Mutating a nanobody against a carboxymuconolactone decarboxylase-like protein

The target, a carboxymuconolactone decarboxylase-like domain-containing protein: MESLKEISPDFARYLIEFPFGDIYARPGLDLRQREIATIAALTALGNARPQLEVHIAAGLNVGLSQQEIIEIVMQMAVYAGFPAAINGLNAAKTVFDRHPTS

The starting nanobody, numbered sequentially along its chain: QVKLEESGGGLVQAGGSLRLSCAASERIDDAITDAWFRQAPGAEREFVAVIYRQYGATYYADSVKGRFTISRDNAKVTVYLQMNNLKREDTAVYFCAVSLIFGRISDPENYAYWGQGTQVTVSS

The predicted pose of the binder on its target:
């Protein structure tokens, strides 16, 4: 426990700075495009449903439509198989059902 | 509409402590981060602290590391900023903010919701 406290500040910085600051902020892709890639990757991995749901919600909030997210997830059936795509669609439905309307 | 309300500000002597609270009028299910910013007179709004909701990871501006602690309550409706060993330089209006997107945490433009601010004044 004590030896990990010094690692925890660096890990917390990496967890926030690398995805948010170092990768997502790079000018080559906008945040919409970043979330397309992230949703695809998490769907294909198939073992990170909490993170997939967070990123589906973030995708909607940067301007992806529900239909665009469905298309991204369905495309993963080609590369990761139907079970991963079905699980991704279920995660998307969970987010869509509880997504605040504005 | 979701509203954020800060409380706990006030006048405190240097070396003292304050605890700021930020309450949301309703749960924000899409929230990714909760953050505190501050703005001194004549200055730009600057980042103070952030907590990432999914993992509980925290990050602090260098000027407040080791003195300030951001946290959330168990009900996940209130965000706190515990400020210890306060210095005159900490005098500012403090704002809580919530982001719904992934982006640079120090950039105020990435935050969708803001409180009205609470004044913290540190006397010599």
């Amino acid at each position: 426990m004590e030896s990990l406290k010094e690692i925890s500040p660096d890990f917390a910085r990496y967890l926030i700075e690398f995805p948010f600051g170092d990768i997502y902020a790079r000018p080559g892709l906008d945040l919409r495009q970043r979330e397309i890639a992230t949703i695809a990757a998490l769907t294909a991995l198939g073992n990170a449903r909490p993170q997939l749901e967070v990123h589906i919600a973030a995708g909607l909030n940067v301007g992806l439509s529900q239909q665009e997210i469905i298309e991204i997830v369905m495309q993963m059936a080609v590369y990761a198989g139907f079970p991963a795509a079905i699980n991704g669609l279920n995660a998307a439905k969970t987010v869509f059902d509880r997504h605040p309307t504005s | 509409q979701v509203k954020l309300e800060e409380s706990g500000g006030g006048l405190v002597q240097a070396g003292g402590s304050l605890r700021l609270s930020c309450a949301a009028s309703e749960r924000i299910d899409d929230a990714i981060t909760d953050a505190w910013f501050r703005q001194a007179p004549g200055a730009e709004r600057e980042f103070v602290a952030v907590i990432y909701r999914q993992y509980g990871a925290t990050y602090y501006a260098d000027s407040v590391k080791g003195r300030f602690t951001i946290s959330r309550d168990n009900a996940k409706v209130t965000v706190y900023l515990q400020m210890n060993n306060l210095k005159r330089e900490d005098t500012a209006v403090y704002f809580c903010a919530v982001s719904l997107i992934f982006g640079r945490i120090s950039d105020p433009e990435n935050y969708a919701y803001w409180g009205q601010g609470t004044q913290v004044t540190v006397s010599s």

Every structure and outcome here is a computer prediction of the interface, and none was measured at the bench.

The first step was G103L, in the binder's CDR3, where the glycine only grazed the target's F20. Relative to the starting design, which served as the reference, it greatly weakened the predicted association. The variant had no reliable placement on the target. The loop may have lacked room for a side chain here, or needed a backbone shape that glycine adopts most easily.

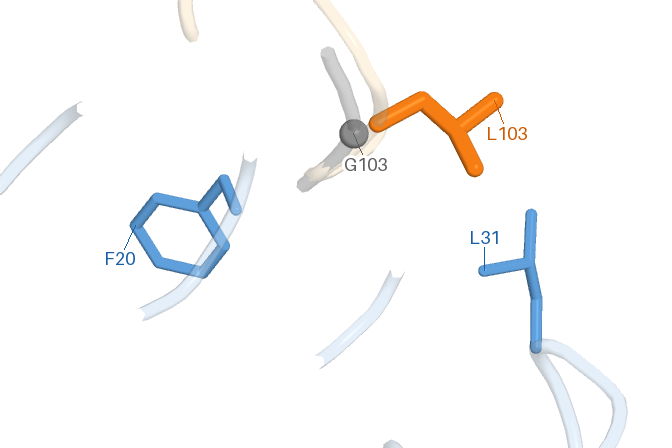
G103L near target F20 and L31, with the old side chain in gray, the new one in orange and target residues in blue. Dashes in these pictures mark polar contacts in a single prediction; the discussion ignores those that don't recur across predictions.

Next came D30N in CDR1. The aspartate lay against the target's A57 and H99 and hydrogen bonded to its N61 and H99. With D30N in place, the binder was predicted to fall far short of the reference, and its position became uncertain. Asparagine is nearly the same size but is neutral and trades an acceptor oxygen for a donor group, so the charge or the bonding pattern probably mattered.

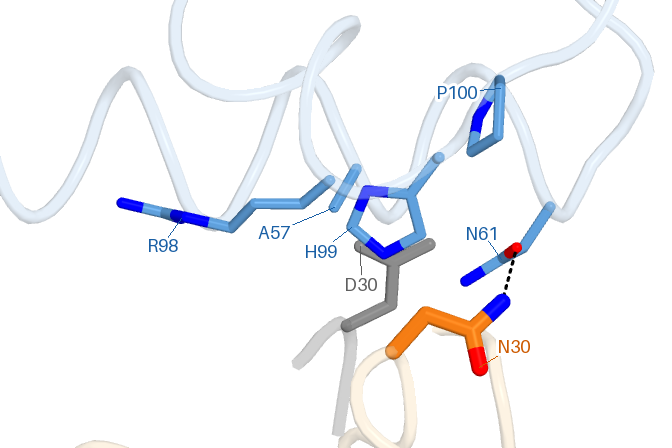
D30N with target A57, N61, R98 and H99.

I32F/Y52F changed a CDR1 isoleucine that brushed the target's F20, V54 and A58, and a CDR2 tyrosine that rested on F20. The modelled interface was much less stable, with no dependable pose. A ring at position 32 may have crowded the target, or the tyrosine hydroxyl may have been needed. The paired change could not separate these explanations.

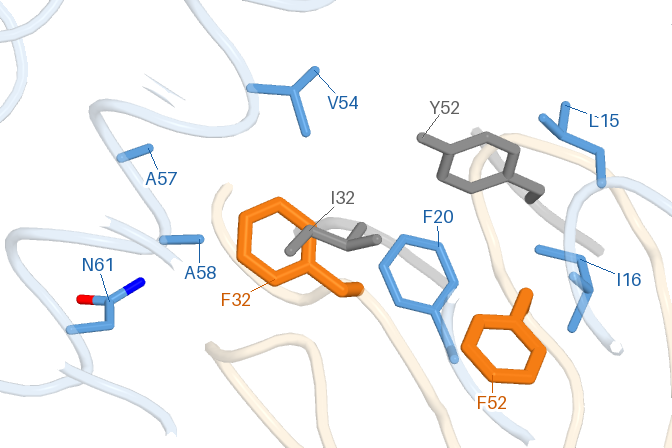
I32F/Y52F with target I16, F20, V54 and A58.

L100N/F102N altered CDR3, where the leucine leaned on the target's N61 and the phenylalanine sat among its F20, Y24, V54, H55 and A58. This variant was predicted to be a far weaker binder than the reference and could not be placed with confidence. Small amides would plausibly cover that largely hydrophobic surface poorly, though either mutation could have been responsible.

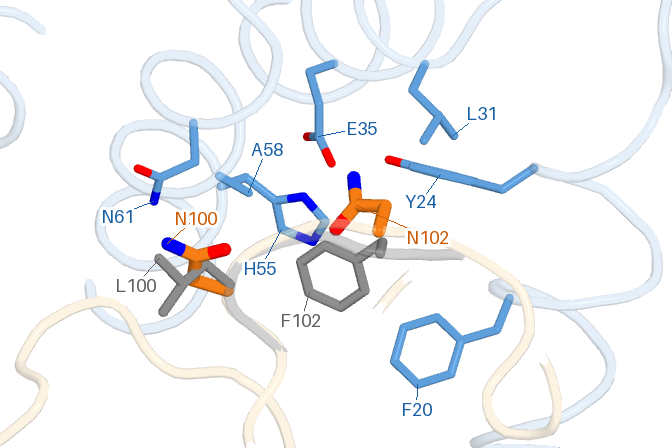
L100N/F102N laid onto the earlier design's pose, with target F20, Y24, H55 and N61.

A57V enlarged a CDR2 alanine that touched the target's A12 and I16. Introduced into the binder, it improved predicted binding, and the variant became the reference. The valine kept both neighbors and also reached the target's L4 and L15, while the binder's R104 picked up a contact with target A25. The added methyl groups likely filled spare space on a hydrophobic patch.

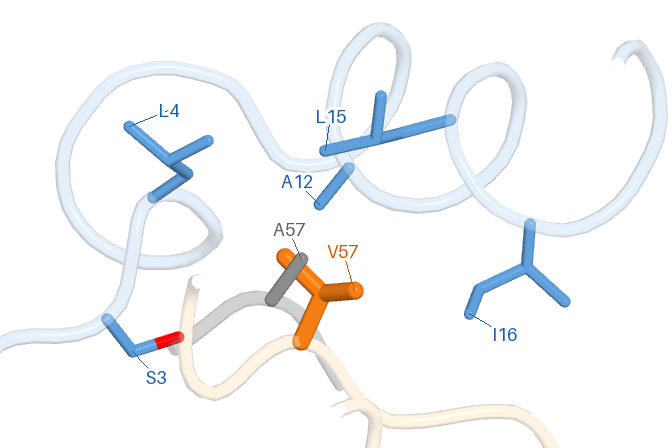
A57V with target L4, A12, L15 and I16.

V57F/L100G/I105P replaced that valine, the leucine beside target N61, and a CDR3 isoleucine resting on target F20. Relative to the reference, the computed association was sharply weakened, and no credible pose emerged. Phenylalanine may have been too large for the space valine filled, while glycine and proline could have removed packing and reshaped CDR3.

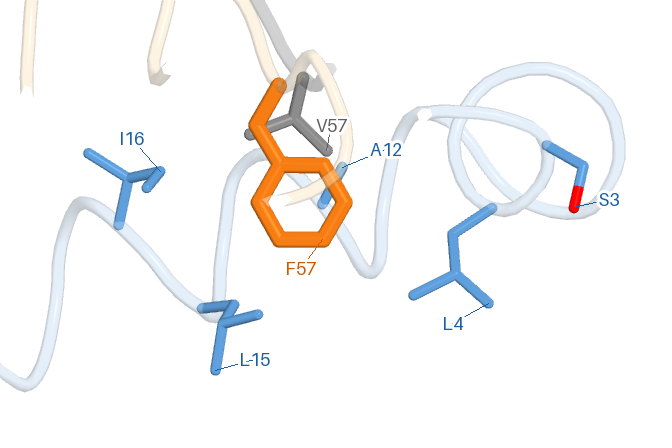
V57F, one of this step's mutations, with target L4, A12, L15 and I16.

Q54N/L100Y followed. The binder's Q54, in CDR2, hydrogen bonded to the backbone of target P50 and touched target V54, and its L100 still lay against N61. With this pair in place, the binder appeared in the prediction to do far worse than the reference, with no settled position. Asparagine is one carbon shorter than glutamine and may not have reached the backbone, but the bulky tyrosine was also a suspect.

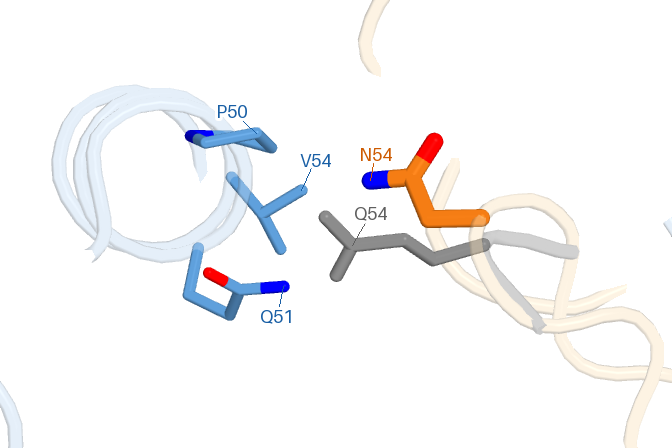
Q54N, one of the pair, with target P50, Q51 and V54.

L100R/F102Y returned to the leucine by target N61 and the phenylalanine enclosed by target F20, Y24, V54, H55 and A58. The predicted interface was much less stable, and the docking was unreliable. Both mutations added polar groups, and burying a charge or a hydroxyl without a suitable partner could have been costly.

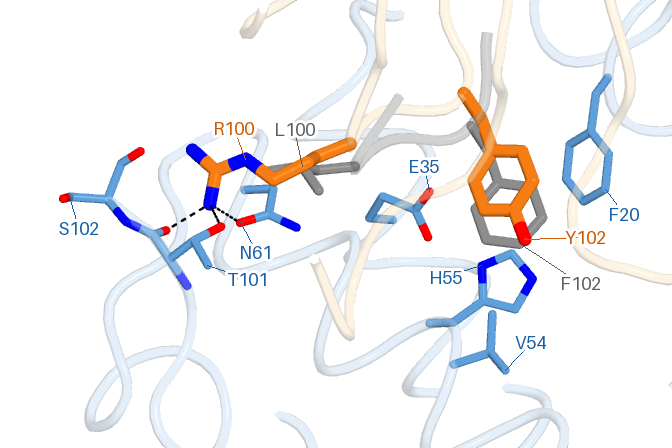
L100R/F102Y with target F20, E35, H55 and N61.

Y59L/L100F/G103Y spanned two loops. The CDR2 tyrosine lay along the target's R13, I16 and E17 and hydrogen bonded to E17, while in CDR3 the leucine met N61 and the glycine skimmed F20. The variant was a much weaker binder than the reference in the model and had no trustworthy pose. Given G103L, a large residue at position 103 was a likely cause, so this step said little about Y59L.

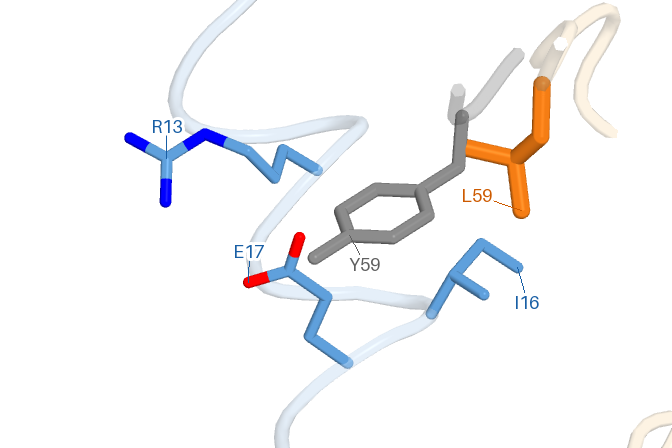
Y59L, one of this step's mutations, with target R13, I16 and E17.

L100H/G103Y changed the same CDR3 residues, next to target N61 and F20, and left the binder's Y59 alone. It was a major setback for predicted binding, again leaving the placement unresolved. This fitted a poor tolerance for side chains at position 103, although the histidine may have contributed.

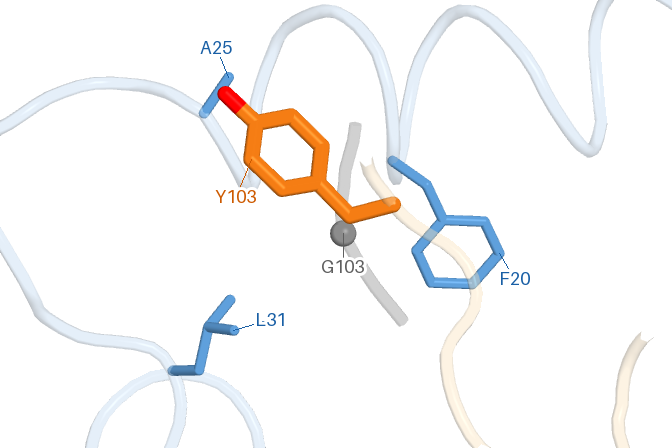
G103Y, one of the pair, with target F20, A25 and L31.

D29W/F102M replaced a CDR1 aspartate that touched target R98 and the phenylalanine lodged among target F20, Y24, V54, H55 and A58. Relative to the reference, it greatly strengthened the predicted association, and both mutations were carried forward.

The tryptophan made no consistent contact with the target. The methionine kept F20, Y24 and H55 but gave up V54 and A58. Nearby, the backbone of the binder's L100 gained a hydrogen bond to target N61, and its I101 reached target L31. A flexible hydrophobic chain may have let CDR3 settle better than a rigid ring did, but neither mutation was tested alone, and an indirect effect of W29 remained possible.

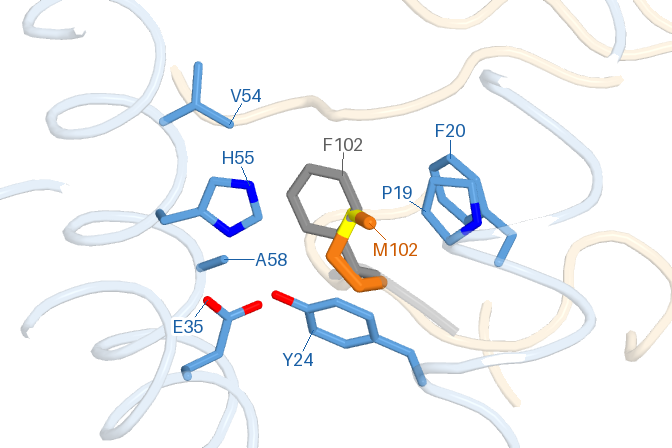
F102M, one of the pair, with target P19, F20, Y24 and H55.

T33V/V57N/Y59L came next. The CDR1 threonine rested on target F20, the valine on target A12, L15 and I16, and the tyrosine on target R13, I16 and E17, with its hydrogen bond to E17. With these in place, the binder was predicted to outbind the reference, and the variant took over that role.

V33 stayed on F20, offering a methyl group in place of a hydroxyl. N57 lost L15 but kept A12 and I16 and hydrogen bonded to the backbone of A12. L59 retained the tyrosine's neighbors without its hydrogen bond. The binder's V50, Y52 and M102 also gained contacts with target I16, L15 and P19, respectively. Closer hydrophobic packing and the new backbone bond plausibly helped, though the credit could not be divided.

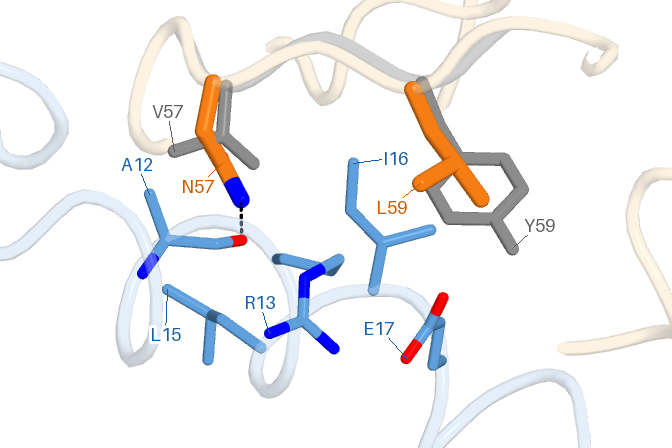
V57N and Y59L with target A12, R13, L15, I16 and E17.

R53K exchanged a CDR2 arginine that had no lasting contact with the target. The modelled interface was about as stable as before, and the reference was kept. Lysine made no steady contact either, so a swap that preserved the charge probably gave the target little to notice.

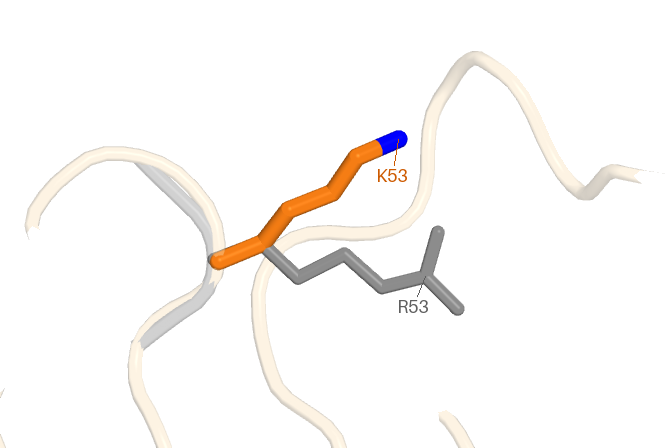
R53K, with no target residue close enough to be drawn.

G103N revisited the CDR3 glycine, which now lightly touched target F20 and L31. The variant was predicted to be a far weaker binder than the reference. The asparagine packed on L31, and the binder's Y55 gained packing against target Q51, but its M102 lost target P19 and its R104 lost a hydrogen bond to the backbone of target G21. The side chain seemed to gain a contact by disturbing its neighbors, consistent with this loop needing glycine.

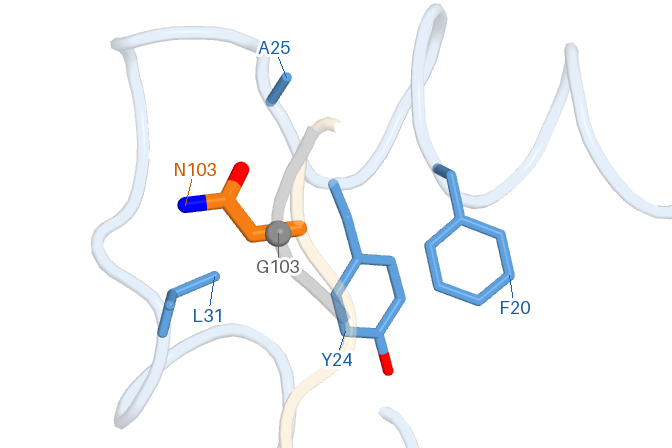
G103N with target F20, Y24, A25 and L31.

S106D put a negative charge on a CDR3 position where serine had no regular contact with the target. It was roughly neutral for predicted binding and was not kept. The aspartate also stayed clear of the target, which likely explained the tolerance. The binder's Y55 lost its contact with target L4 at no evident cost.

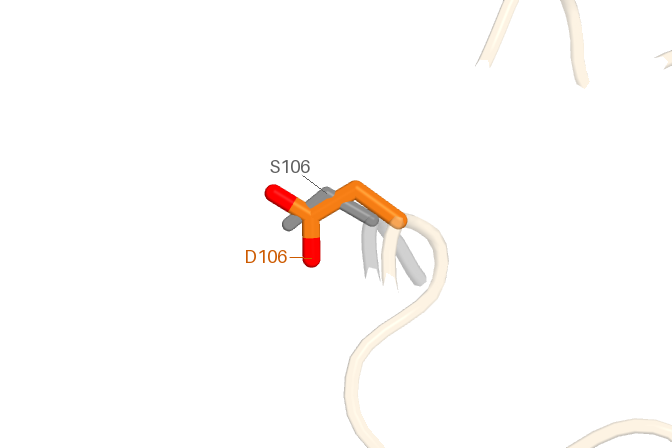
S106D, with no target residue near enough to be shown.

Q54W/Y55S changed adjacent CDR2 residues. The glutamine hydrogen bonded to the backbone of target P50 and touched target Q51 and V54, while the tyrosine lay on target L4 and L15 and hydrogen bonded to Q51. Relative to the reference, the predicted association was much weaker, with no convincing pose. Tryptophan may have been too bulky to bond as glutamine had, and serine too short to span the tyrosine's partners.

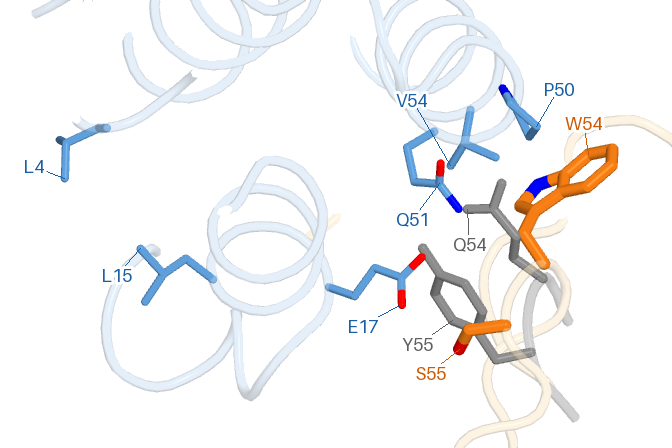
Q54W/Y55S with target L4, L15, P50, Q51 and V54.

M102R replaced the methionine nestled among target P19, F20, Y24 and H55. With arginine in place, the binder was expected to underperform the reference by a wide margin and could not be positioned reliably. Both side chains are long and flexible, so the likely problem was a bulky charged tip in a largely hydrophobic pocket, even with the target's E35 nearby.

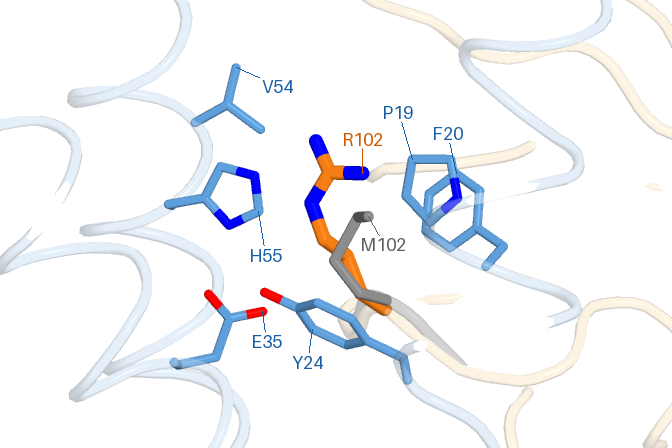
M102R with target P19, F20, Y24, E35 and H55.

The best design overall was the one reached with T33V/V57N/Y59L. It differed from the start by D29W/T33V/A57N/Y59L/F102M and was predicted to bind far better, with a confidently modelled interface.

Its sequence: QVKLEESGGGLVQAGGSLRLSCAASERIWDAIVDAWFRQAPGAEREFVAVIYRQYGNTLYADSVKGRFTISRDNAKVTVYLQMNNLKREDTAVYFCAVSLIMGRISDPENYAYWGQGTQVTVSS

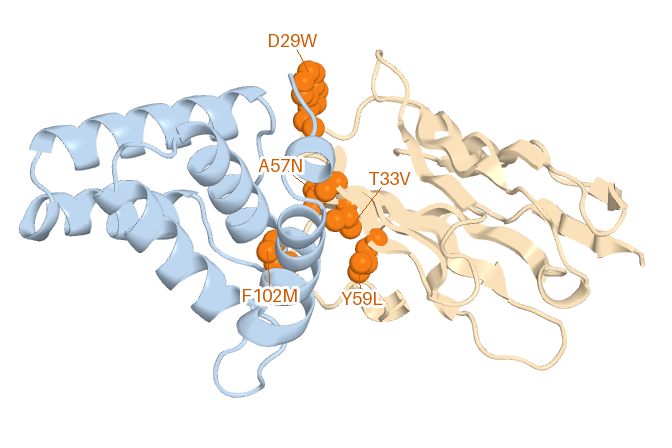
The whole final complex, with the target in pale blue, the binder in pale orange and the side chains that differ from the start as orange spheres.

The predictions favored a binder that covered the target's helical face around L15, I16 and F20 with hydrophobic side chains, supplied here by I32, V33, V50, Y52, L59 and I105. Binder position 102 suited an uncharged hydrophobic residue against target F20, Y24 and H55, with methionine in the best design. Position 57 did well with a compact residue, either valine for packing or asparagine for a bond to the target's A12 backbone.

Around that core, the favored designs kept an aspartate at binder position 30 for target N61 and H99, Q54 for the target's P50 backbone, Y55 for target Q51, and L100 and I101 against target N61. Every variant that replaced L100, Q54 or Y55 fared badly, although those residues were never changed alone. The clearest things to avoid, by these predictions, were replacing the glycine at 103, neutralizing D30 and putting arginine at 102. The swaps tried at binder positions 53 and 106, away from the target, made little difference.